The target is a ubiquitin-like domain-containing protein from Rhabditina, and the sequence may be one domain of it.

Target sequence: MDLNVIVYNKTRKLAGHSFKVAAPQAVTVAELKKLIEKTAGVPHALQCICYGSEQLEDSIRLEEIGVRSGYTIYSTPTLVEIPNLPNL

Starting nanobody, numbered sequentially like the target: EVQLVESGGGLVQAGGSLGLSCSASGLTFSSYITGWYRQAPGKQREFVARILKSGRITYADTVKGRFTISRDNAKNTVYLQMNSLKPEDTAVYYCSSWLSPNDRYWGQGTLVTVSS

Structures and outcomes alike were computed, the latter from interface scores; nothing here was measured by experiment.

The first variant carried K53L, a change in the second binding loop, CDR2. It was superior by the score and became the parent sequence. Lys53 had made no steady contact with the target, whereas Leu53 rested on the target's Glu64 and formed a backbone-to-backbone hydrogen bond with it. Nearby, the binder's Ser54 also gained a hydrogen bond to Glu64. A likely reason is that an uncharged, nonpolar side chain suited this spot better than lysine, even beside an acidic residue.

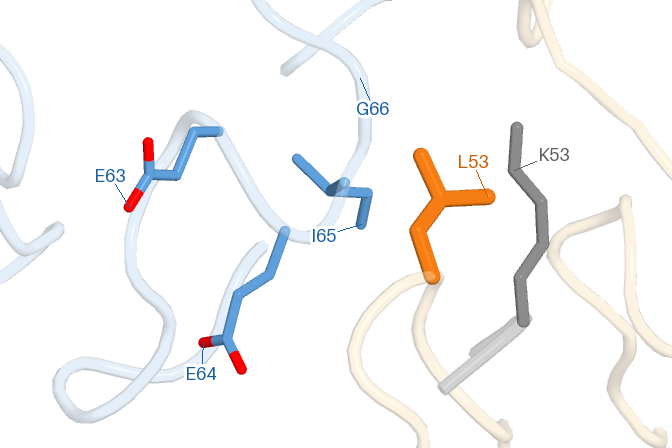
K53L in close-up, with the old side chain in gray, the new one in orange and the target's Glu63, Glu64, Ile65 and Gly66 in blue. Only one of the repeated predictions is pictured each time, with dashes for its possible hydrogen bonds; the text counts only contacts that most of the models share.

One position along CDR2, the next variant carried S54T. By the score it was neither superior nor inferior to any meaningful degree, and the parent sequence stayed as it was. Thr54 kept both the hydrogen bond to the target's Glu64 and the contact with its side chain. The binder's Pro101 and Asn102 picked up hydrogen bonds to the target's Ser53, without a clear benefit. Serine and threonine both carry a hydroxyl group, which probably explains why they were interchangeable here.

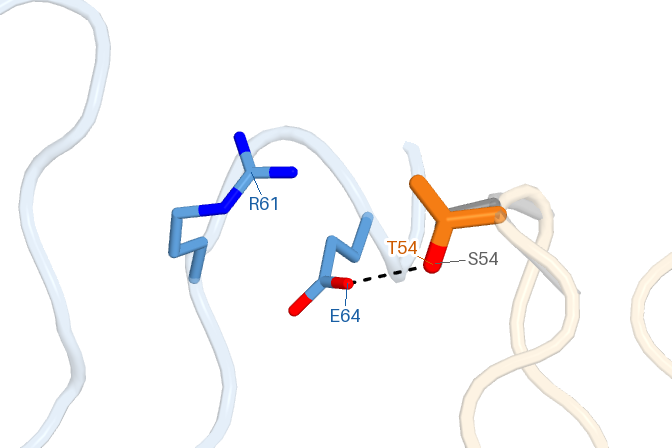
S54T in close-up, with the target's Arg61 and Glu64.

L53M + N102H paired a change in CDR2 with one in CDR3. This variant was far inferior by the score, so Leu53 and Asn102 remained. In the parent sequence, Leu53 held its backbone bond to the target's Glu64, while Asn102 touched nothing steadily. The model could not place the variant reliably, so its contacts do not explain the result, and the two changes cannot be told apart.

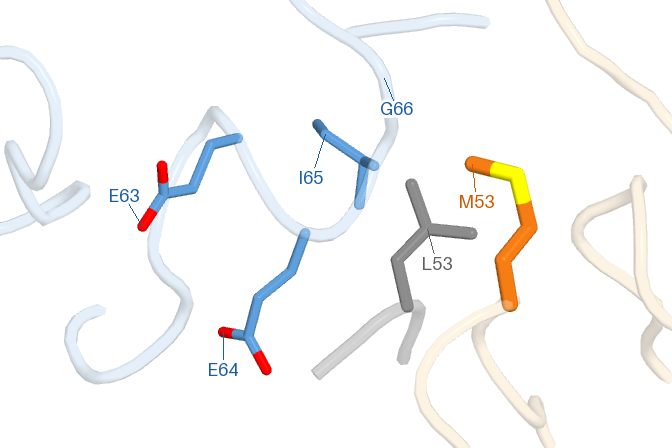
L53M in close-up, with the target's Glu63, Glu64, Ile65 and Gly66.

The following variant combined I33S + L52F + W98Y + P101I, spread over all three binding loops. It too was far inferior by the score and was dropped. In the parent sequence, the binder's Ile33, Leu52 and Trp98 all lay against the target's Ile65, and Pro101 covered Tyr51 and Gly52. No dependable pose came back for the variant. Putting polar Ser33 against a nonpolar isoleucine may have contributed, but four changes at once leave the cause open.

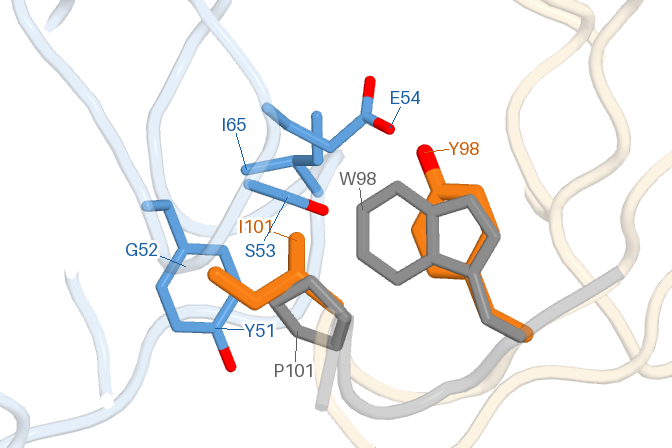
P101I and W98Y laid onto the earlier design's pose, with the target's Tyr51, Gly52, Ser53, Glu54 and Ile65.

R50I + P101W came next, one change in CDR2 and one in CDR3. The score put it far below the parent sequence, which was kept. Arg50 had formed a salt bridge with the target's Glu54 and a hydrogen bond to the backbone of Gln55; Pro101 had rested on Tyr51 and Gly52. Isoleucine carries no charge to offer Glu54, which could account for part of the loss, although the bulky Trp101 may matter as well.

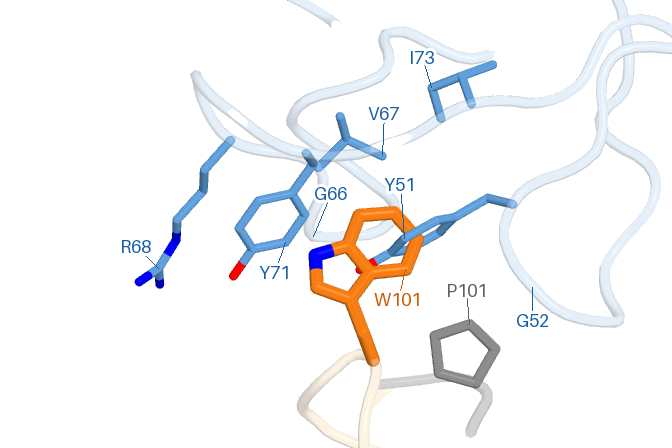
P101W laid onto the earlier design's pose, with the target's Tyr51, Gly52, Gly66, Val67, Arg68, Tyr71 and Ile73.

The next variant held a single change, L52Y, in the middle of CDR2. It was far inferior by the score. Leu52 had sat against the target's Ile60, Glu64 and Ile65, and with tyrosine there the predicted complex was no longer trustworthy. Because nothing else differed, the loss belongs to this position. Tyrosine is larger and more polar than leucine, so it may simply not have fitted.

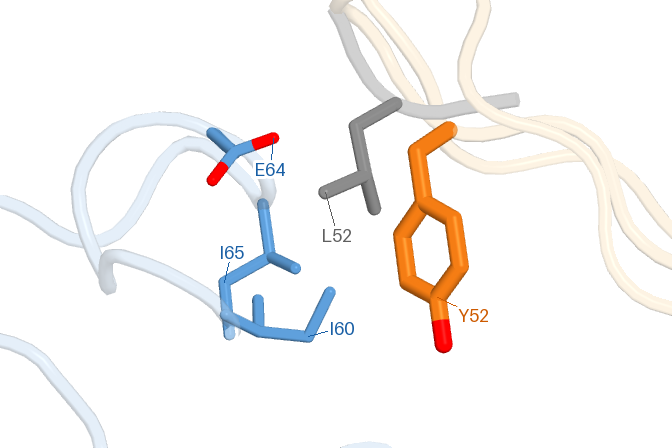
L52Y in close-up, with the target's Ile60, Glu64 and Ile65.

R50L + R56N altered two arginines of CDR2 together. By the score the variant was again far inferior, and both arginines stayed. Arg50 had paired with the target's Glu54; Arg56 had paired with Glu64 and also bonded to the backbone of Ser59, despite lying near the like-charged Arg61. The variant removed two positive charges from an acidic surface, a plausible reason for the drop, though the share of each is unknown.

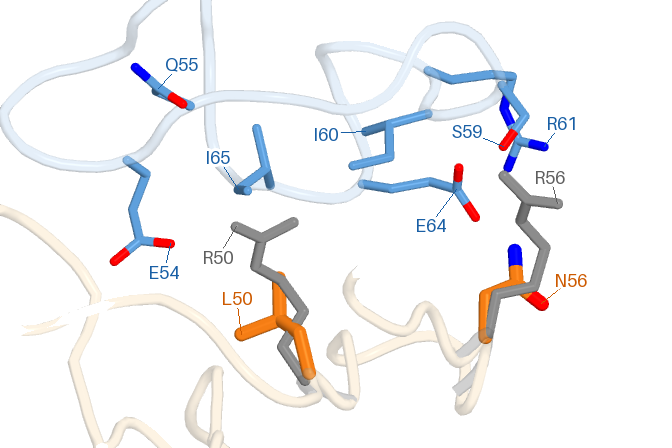
R50L and R56N laid onto the earlier design's pose, with the target's Glu54, Gln55, Ser59, Ile60, Arg61, Glu64 and Ile65.

In CDR3, P101A + R104Q was tried. It was inferior by the score, plainly but not drastically, and was not carried forward. Ala101 made only slight contact with the target's Gly52, having lost proline's hold on Tyr51. Gln104 kept a hydrogen bond to Ser53 and made one to Glu54, but uncharged glutamine could not keep arginine's salt bridge. The whole pose shifted, with contacts gained and lost elsewhere, so neither change can be blamed alone.

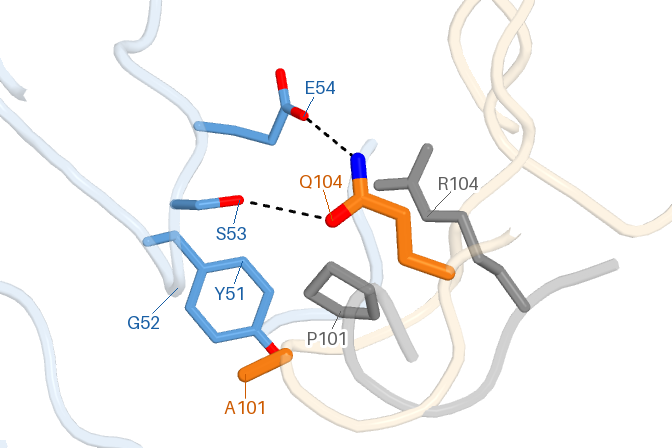
P101A and R104Q in close-up, with the target's Tyr51, Gly52, Ser53 and Glu54.

L53K + T58S + W98Y + N102D touched CDR2 and CDR3. The variant proved far inferior by the score. It gave up Leu53, which had rested on the target's Glu64, and Trp98, which had covered Tyr51, Glu54 and Ile65; Thr58 had lain against Glu57 and Ile60. The model offered no reliable arrangement to compare. Returning to lysine at position 53 probably did not help, but the other three changes blur the picture.

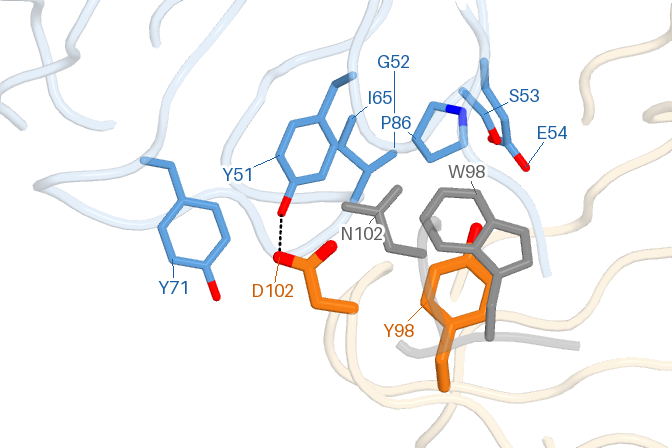
W98Y and N102D in close-up, with the target's Tyr51, Gly52, Ser53, Glu54, Ile65, Tyr71 and Pro86.

I33L + L53E joined a change in CDR1 to one in CDR2. It was far inferior by the score, leaving the parent sequence in place. Ile33 had packed against the target's Ile65, and Leu53 had lain on Glu64. A glutamate at position 53 would bring negative charge towards a residue that is already negative, a likely source of repulsion. The part played by Leu33 cannot be separated.

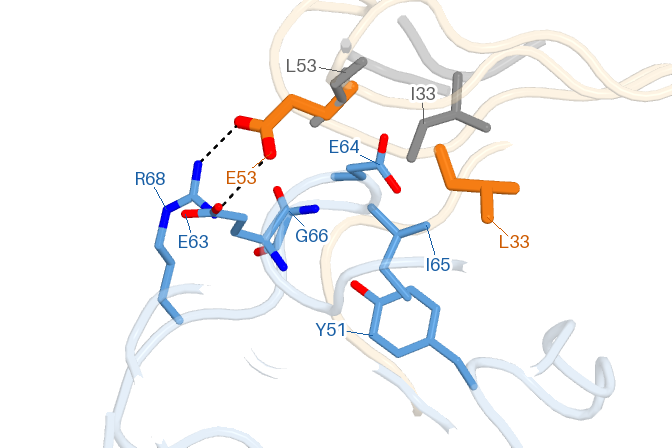
L53E and I33L in close-up, with the target's Tyr51, Glu63, Glu64, Ile65, Gly66 and Arg68.

The next variant carried I33V + T58F + L99F + N102K, across all three loops. The score ranked it far below the parent sequence. Ile33 had touched the target's Ile65, Thr58 had rested on Glu57 and Ile60, Leu99 had only grazed Tyr51, and Asn102 had no steady partner. The predicted pose was too uncertain to interpret. Phenylalanine is much bulkier than threonine and may have crowded position 58, but this is only one candidate among four.

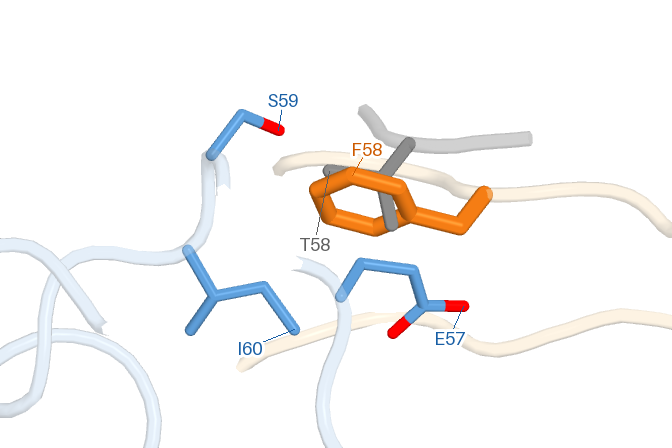
T58F in close-up, with the target's Glu57, Ser59 and Ile60.

L52I + R56S + N102L + R104G followed, in CDR2 and CDR3. This variant was far inferior by the score. Two of its changes took away arginines that had formed salt bridges, Arg56 with the target's Glu64 and Arg104 with Glu54. Losing both charges probably weakened the predicted attraction, while Ile52 and Leu102 add doubt about how much.

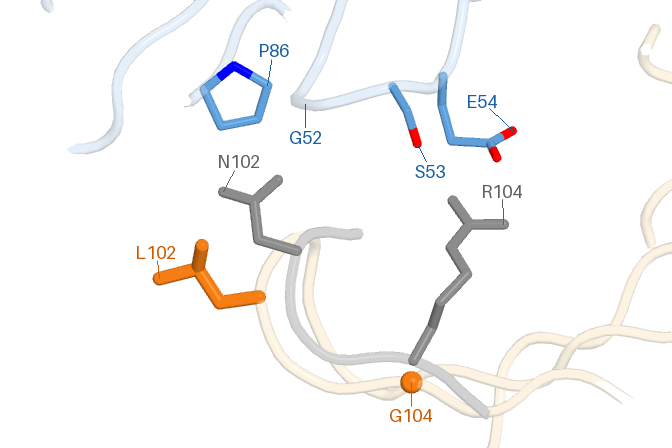
N102L and R104G laid onto the earlier design's pose, with the target's Gly52, Ser53, Glu54 and Pro86.

I33L + L52E + L53V + S54D changed CDR1 and three neighbouring residues of CDR2. It was far inferior by the score and was set aside. Leu52, Leu53 and Ser54 had all been in contact with the target's Glu64. Two new acids beside that glutamate would be expected to repel it, though no confident structure was available to show this, and the other changes remain possible contributors.

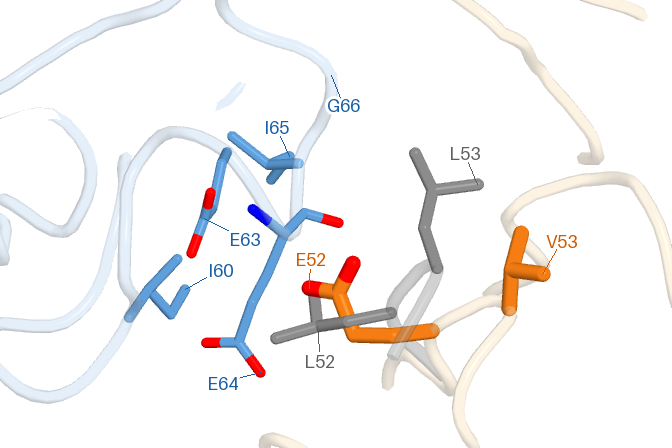
L53V and L52E laid onto the earlier design's pose, with the target's Ile60, Glu63, Glu64, Ile65 and Gly66.

S100E + N102D put two acidic residues into CDR3. The variant was superior by the score, and both changes passed into the parent sequence. Neither Ser100 nor Asn102 had touched the target steadily. Glu100 formed hydrogen bonds to the target's Tyr51 and Tyr71; Asp102 rested on Gly52 and bonded to both the side chain and the backbone of Ser53. The likely gain is polar groups meeting polar partners, away from the glutamates that face CDR2. The two changes share the credit.

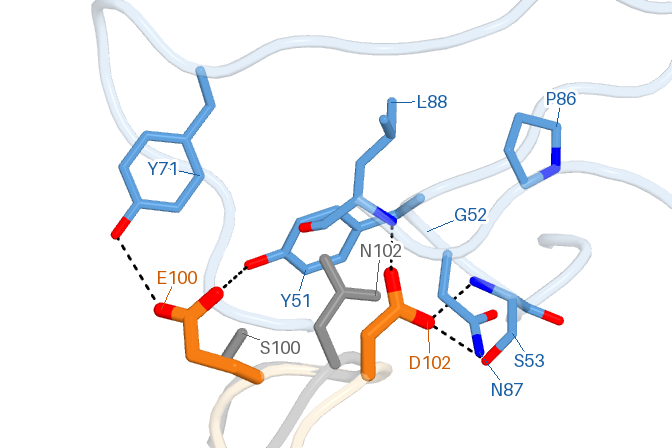
N102D and S100E in close-up, with the target's Tyr51, Gly52, Ser53, Tyr71, Pro86, Asn87 and Leu88.

I33V + I57L + E100Y + D103E was built on that sequence. It was superior by the score, and all four changes were carried forward. Val33 still met the target's Ile65, and Leu57, like Ile57, had no steady contact. Tyr100 gave up glutamate's hydrogen bonds but lay against Tyr51, Ile65, Val67, Tyr71 and Ile73, with backbone pairing to Ile65 and a side-chain bond to the backbone of Thr72. Glu103 added a backbone bond to Tyr51. A large aromatic ring probably suited this mostly nonpolar patch, but the gain belongs to the set.

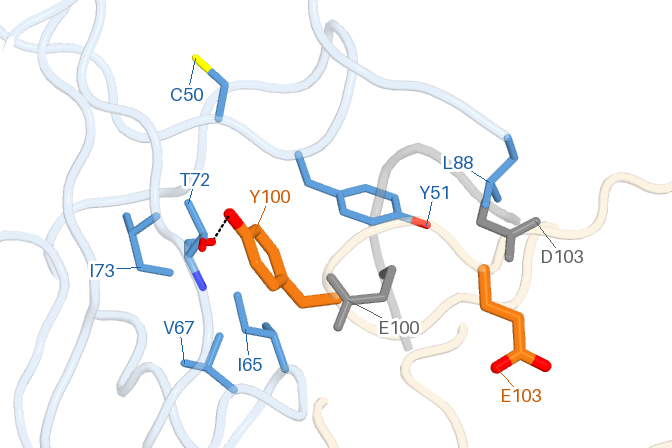
E100Y and D103E, with the old binder laid onto the new pose and the target's Cys50, Tyr51, Ile65, Val67, Thr72, Ile73 and Leu88.

S54K + P101L tested CDR2 and CDR3 again. By the score it was far inferior to the new parent sequence. Lys54 lost serine's hydrogen bond to the target's Glu64 and found no steady contact, despite its favorable charge. Leu101 moved from Tyr71 to Leu88, and the backbone bond from Glu103 to Tyr51 disappeared. Lysine's length may have been a poor match for position 54, but the effects of the two changes are not separable.

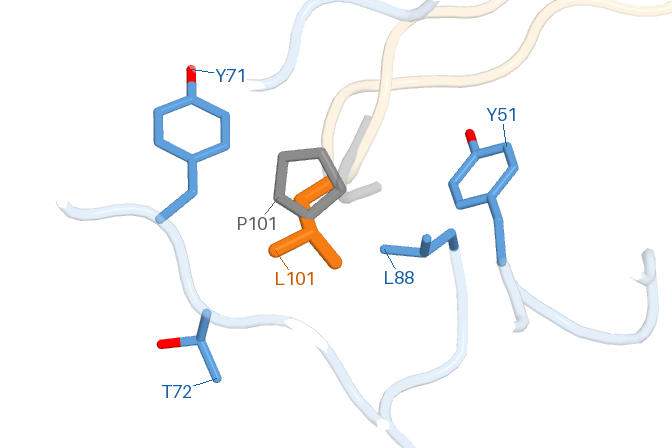
P101L in close-up, with the target's Tyr51, Tyr71, Thr72 and Leu88.

L52A + L99P + Y100I + R104E was next, mostly in CDR3. It was far inferior by the score. Tyr100 had covered a broad patch of the target, Leu52 had rested on Ile60 and Glu64, and Arg104 had paired with Glu54. Reversing the charge at position 104 would turn that attraction into repulsion, a reasonable partial explanation; the loss of the aromatic ring and the other two changes may also count.

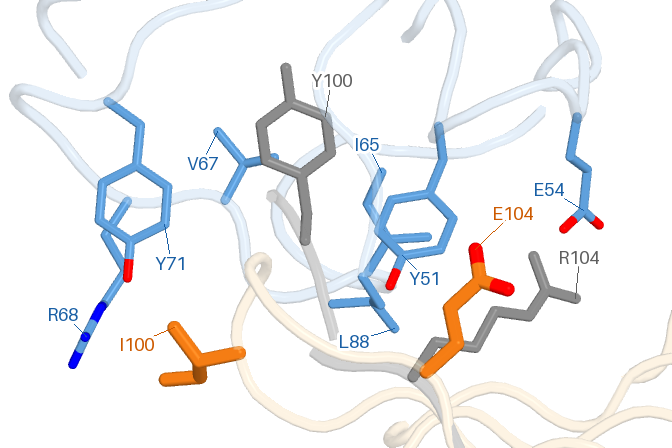
Y100I and R104E laid onto the earlier design's pose, with the target's Tyr51, Glu54, Ile65, Val67, Arg68, Tyr71 and Leu88.

V33M + Y59W altered CDR1 and the end of CDR2. The variant was far inferior by the score. Met33 still touched the target's Ile65, and Trp59, like Tyr59, only brushed Glu57. The losses lay elsewhere: Leu53 left Glu64, and Tyr100 no longer paired its backbone with Ile65. The larger Met33 may have disturbed the fit, but the contacts do not settle which change was responsible.

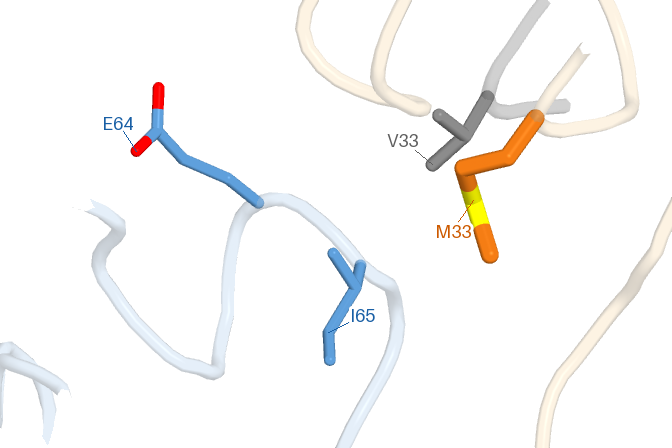
V33M in close-up, with the target's Glu64 and Ile65.

L52P, a single change in CDR2, was also far inferior by the score. Leu52 had rested on the target's Ile60 and Glu64, and with proline the model lost confidence in the complex. Proline is smaller than leucine and may cover less of this surface, though without a dependable pose that stays a guess.

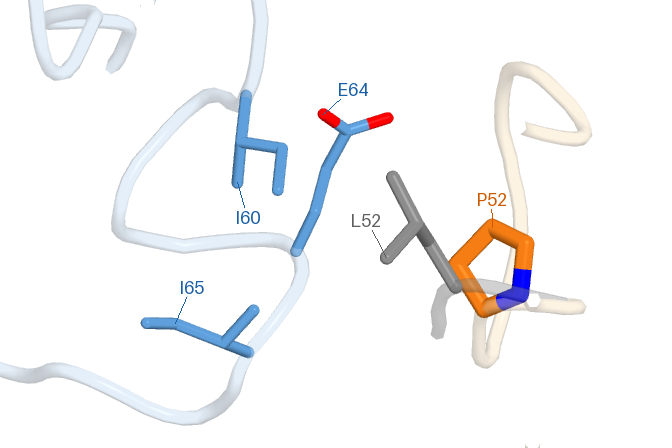
L52P laid onto the earlier design's pose, with the target's Ile60, Glu64 and Ile65.

The best sequence overall was therefore the one that brought in I33V + I57L + E100Y + D103E. Relative to the start it carries I33V, K53L, I57L, S100Y, N102D and D103E, and it was far superior by the score.

Final nanobody: EVQLVESGGGLVQAGGSLGLSCSASGLTFSSYVTGWYRQAPGKQREFVARILLSGRLTYADTVKGRFTISRDNAKNTVYLQMNSLKPEDTAVYYCSSWLYPDERYWGQGTLVTVSS

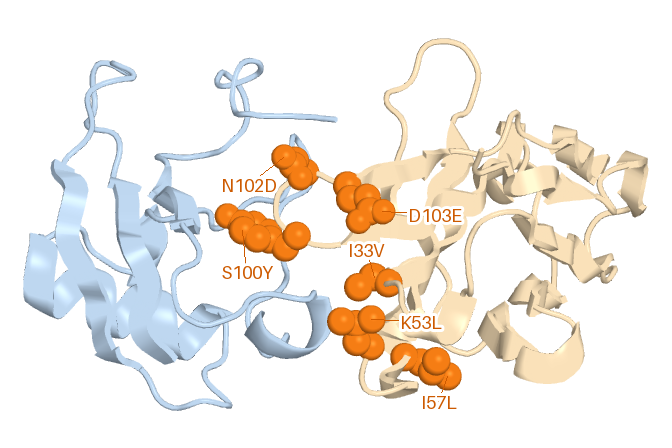
The whole final complex, with the target in pale blue, the binder in pale orange and the side chains that differ from the start as orange spheres.

For this target, the predictions favor a binder that matches an acidic edge and a nonpolar patch at once. Arginines at positions 50, 56 and 104 face the target's Glu54, Glu57 and Glu64, and every variant that replaced one scored lower, though always with other changes present. Position 52 has the clearest demand: leucine, since tyrosine and proline each failed alone. Leucine also suits position 53, where it beat lysine directly. Position 54 accepts serine or threonine, both able to hydrogen bond to Glu64.

Against Ile65, position 33 favors a compact nonpolar residue, isoleucine or valine, and Trp98 is best kept. Tyrosine at position 100 is the broadest contact with the nonpolar patch, and proline at 101 outlasted every replacement, but these lessons come from combined changes. Acids seem welcome at 102 and 103, near Ser53 and Tyr51, and risky at 52 to 54, beside Glu64. The things to avoid are lost or reversed arginine charges, added negative charge in CDR2, and any swap at Leu52.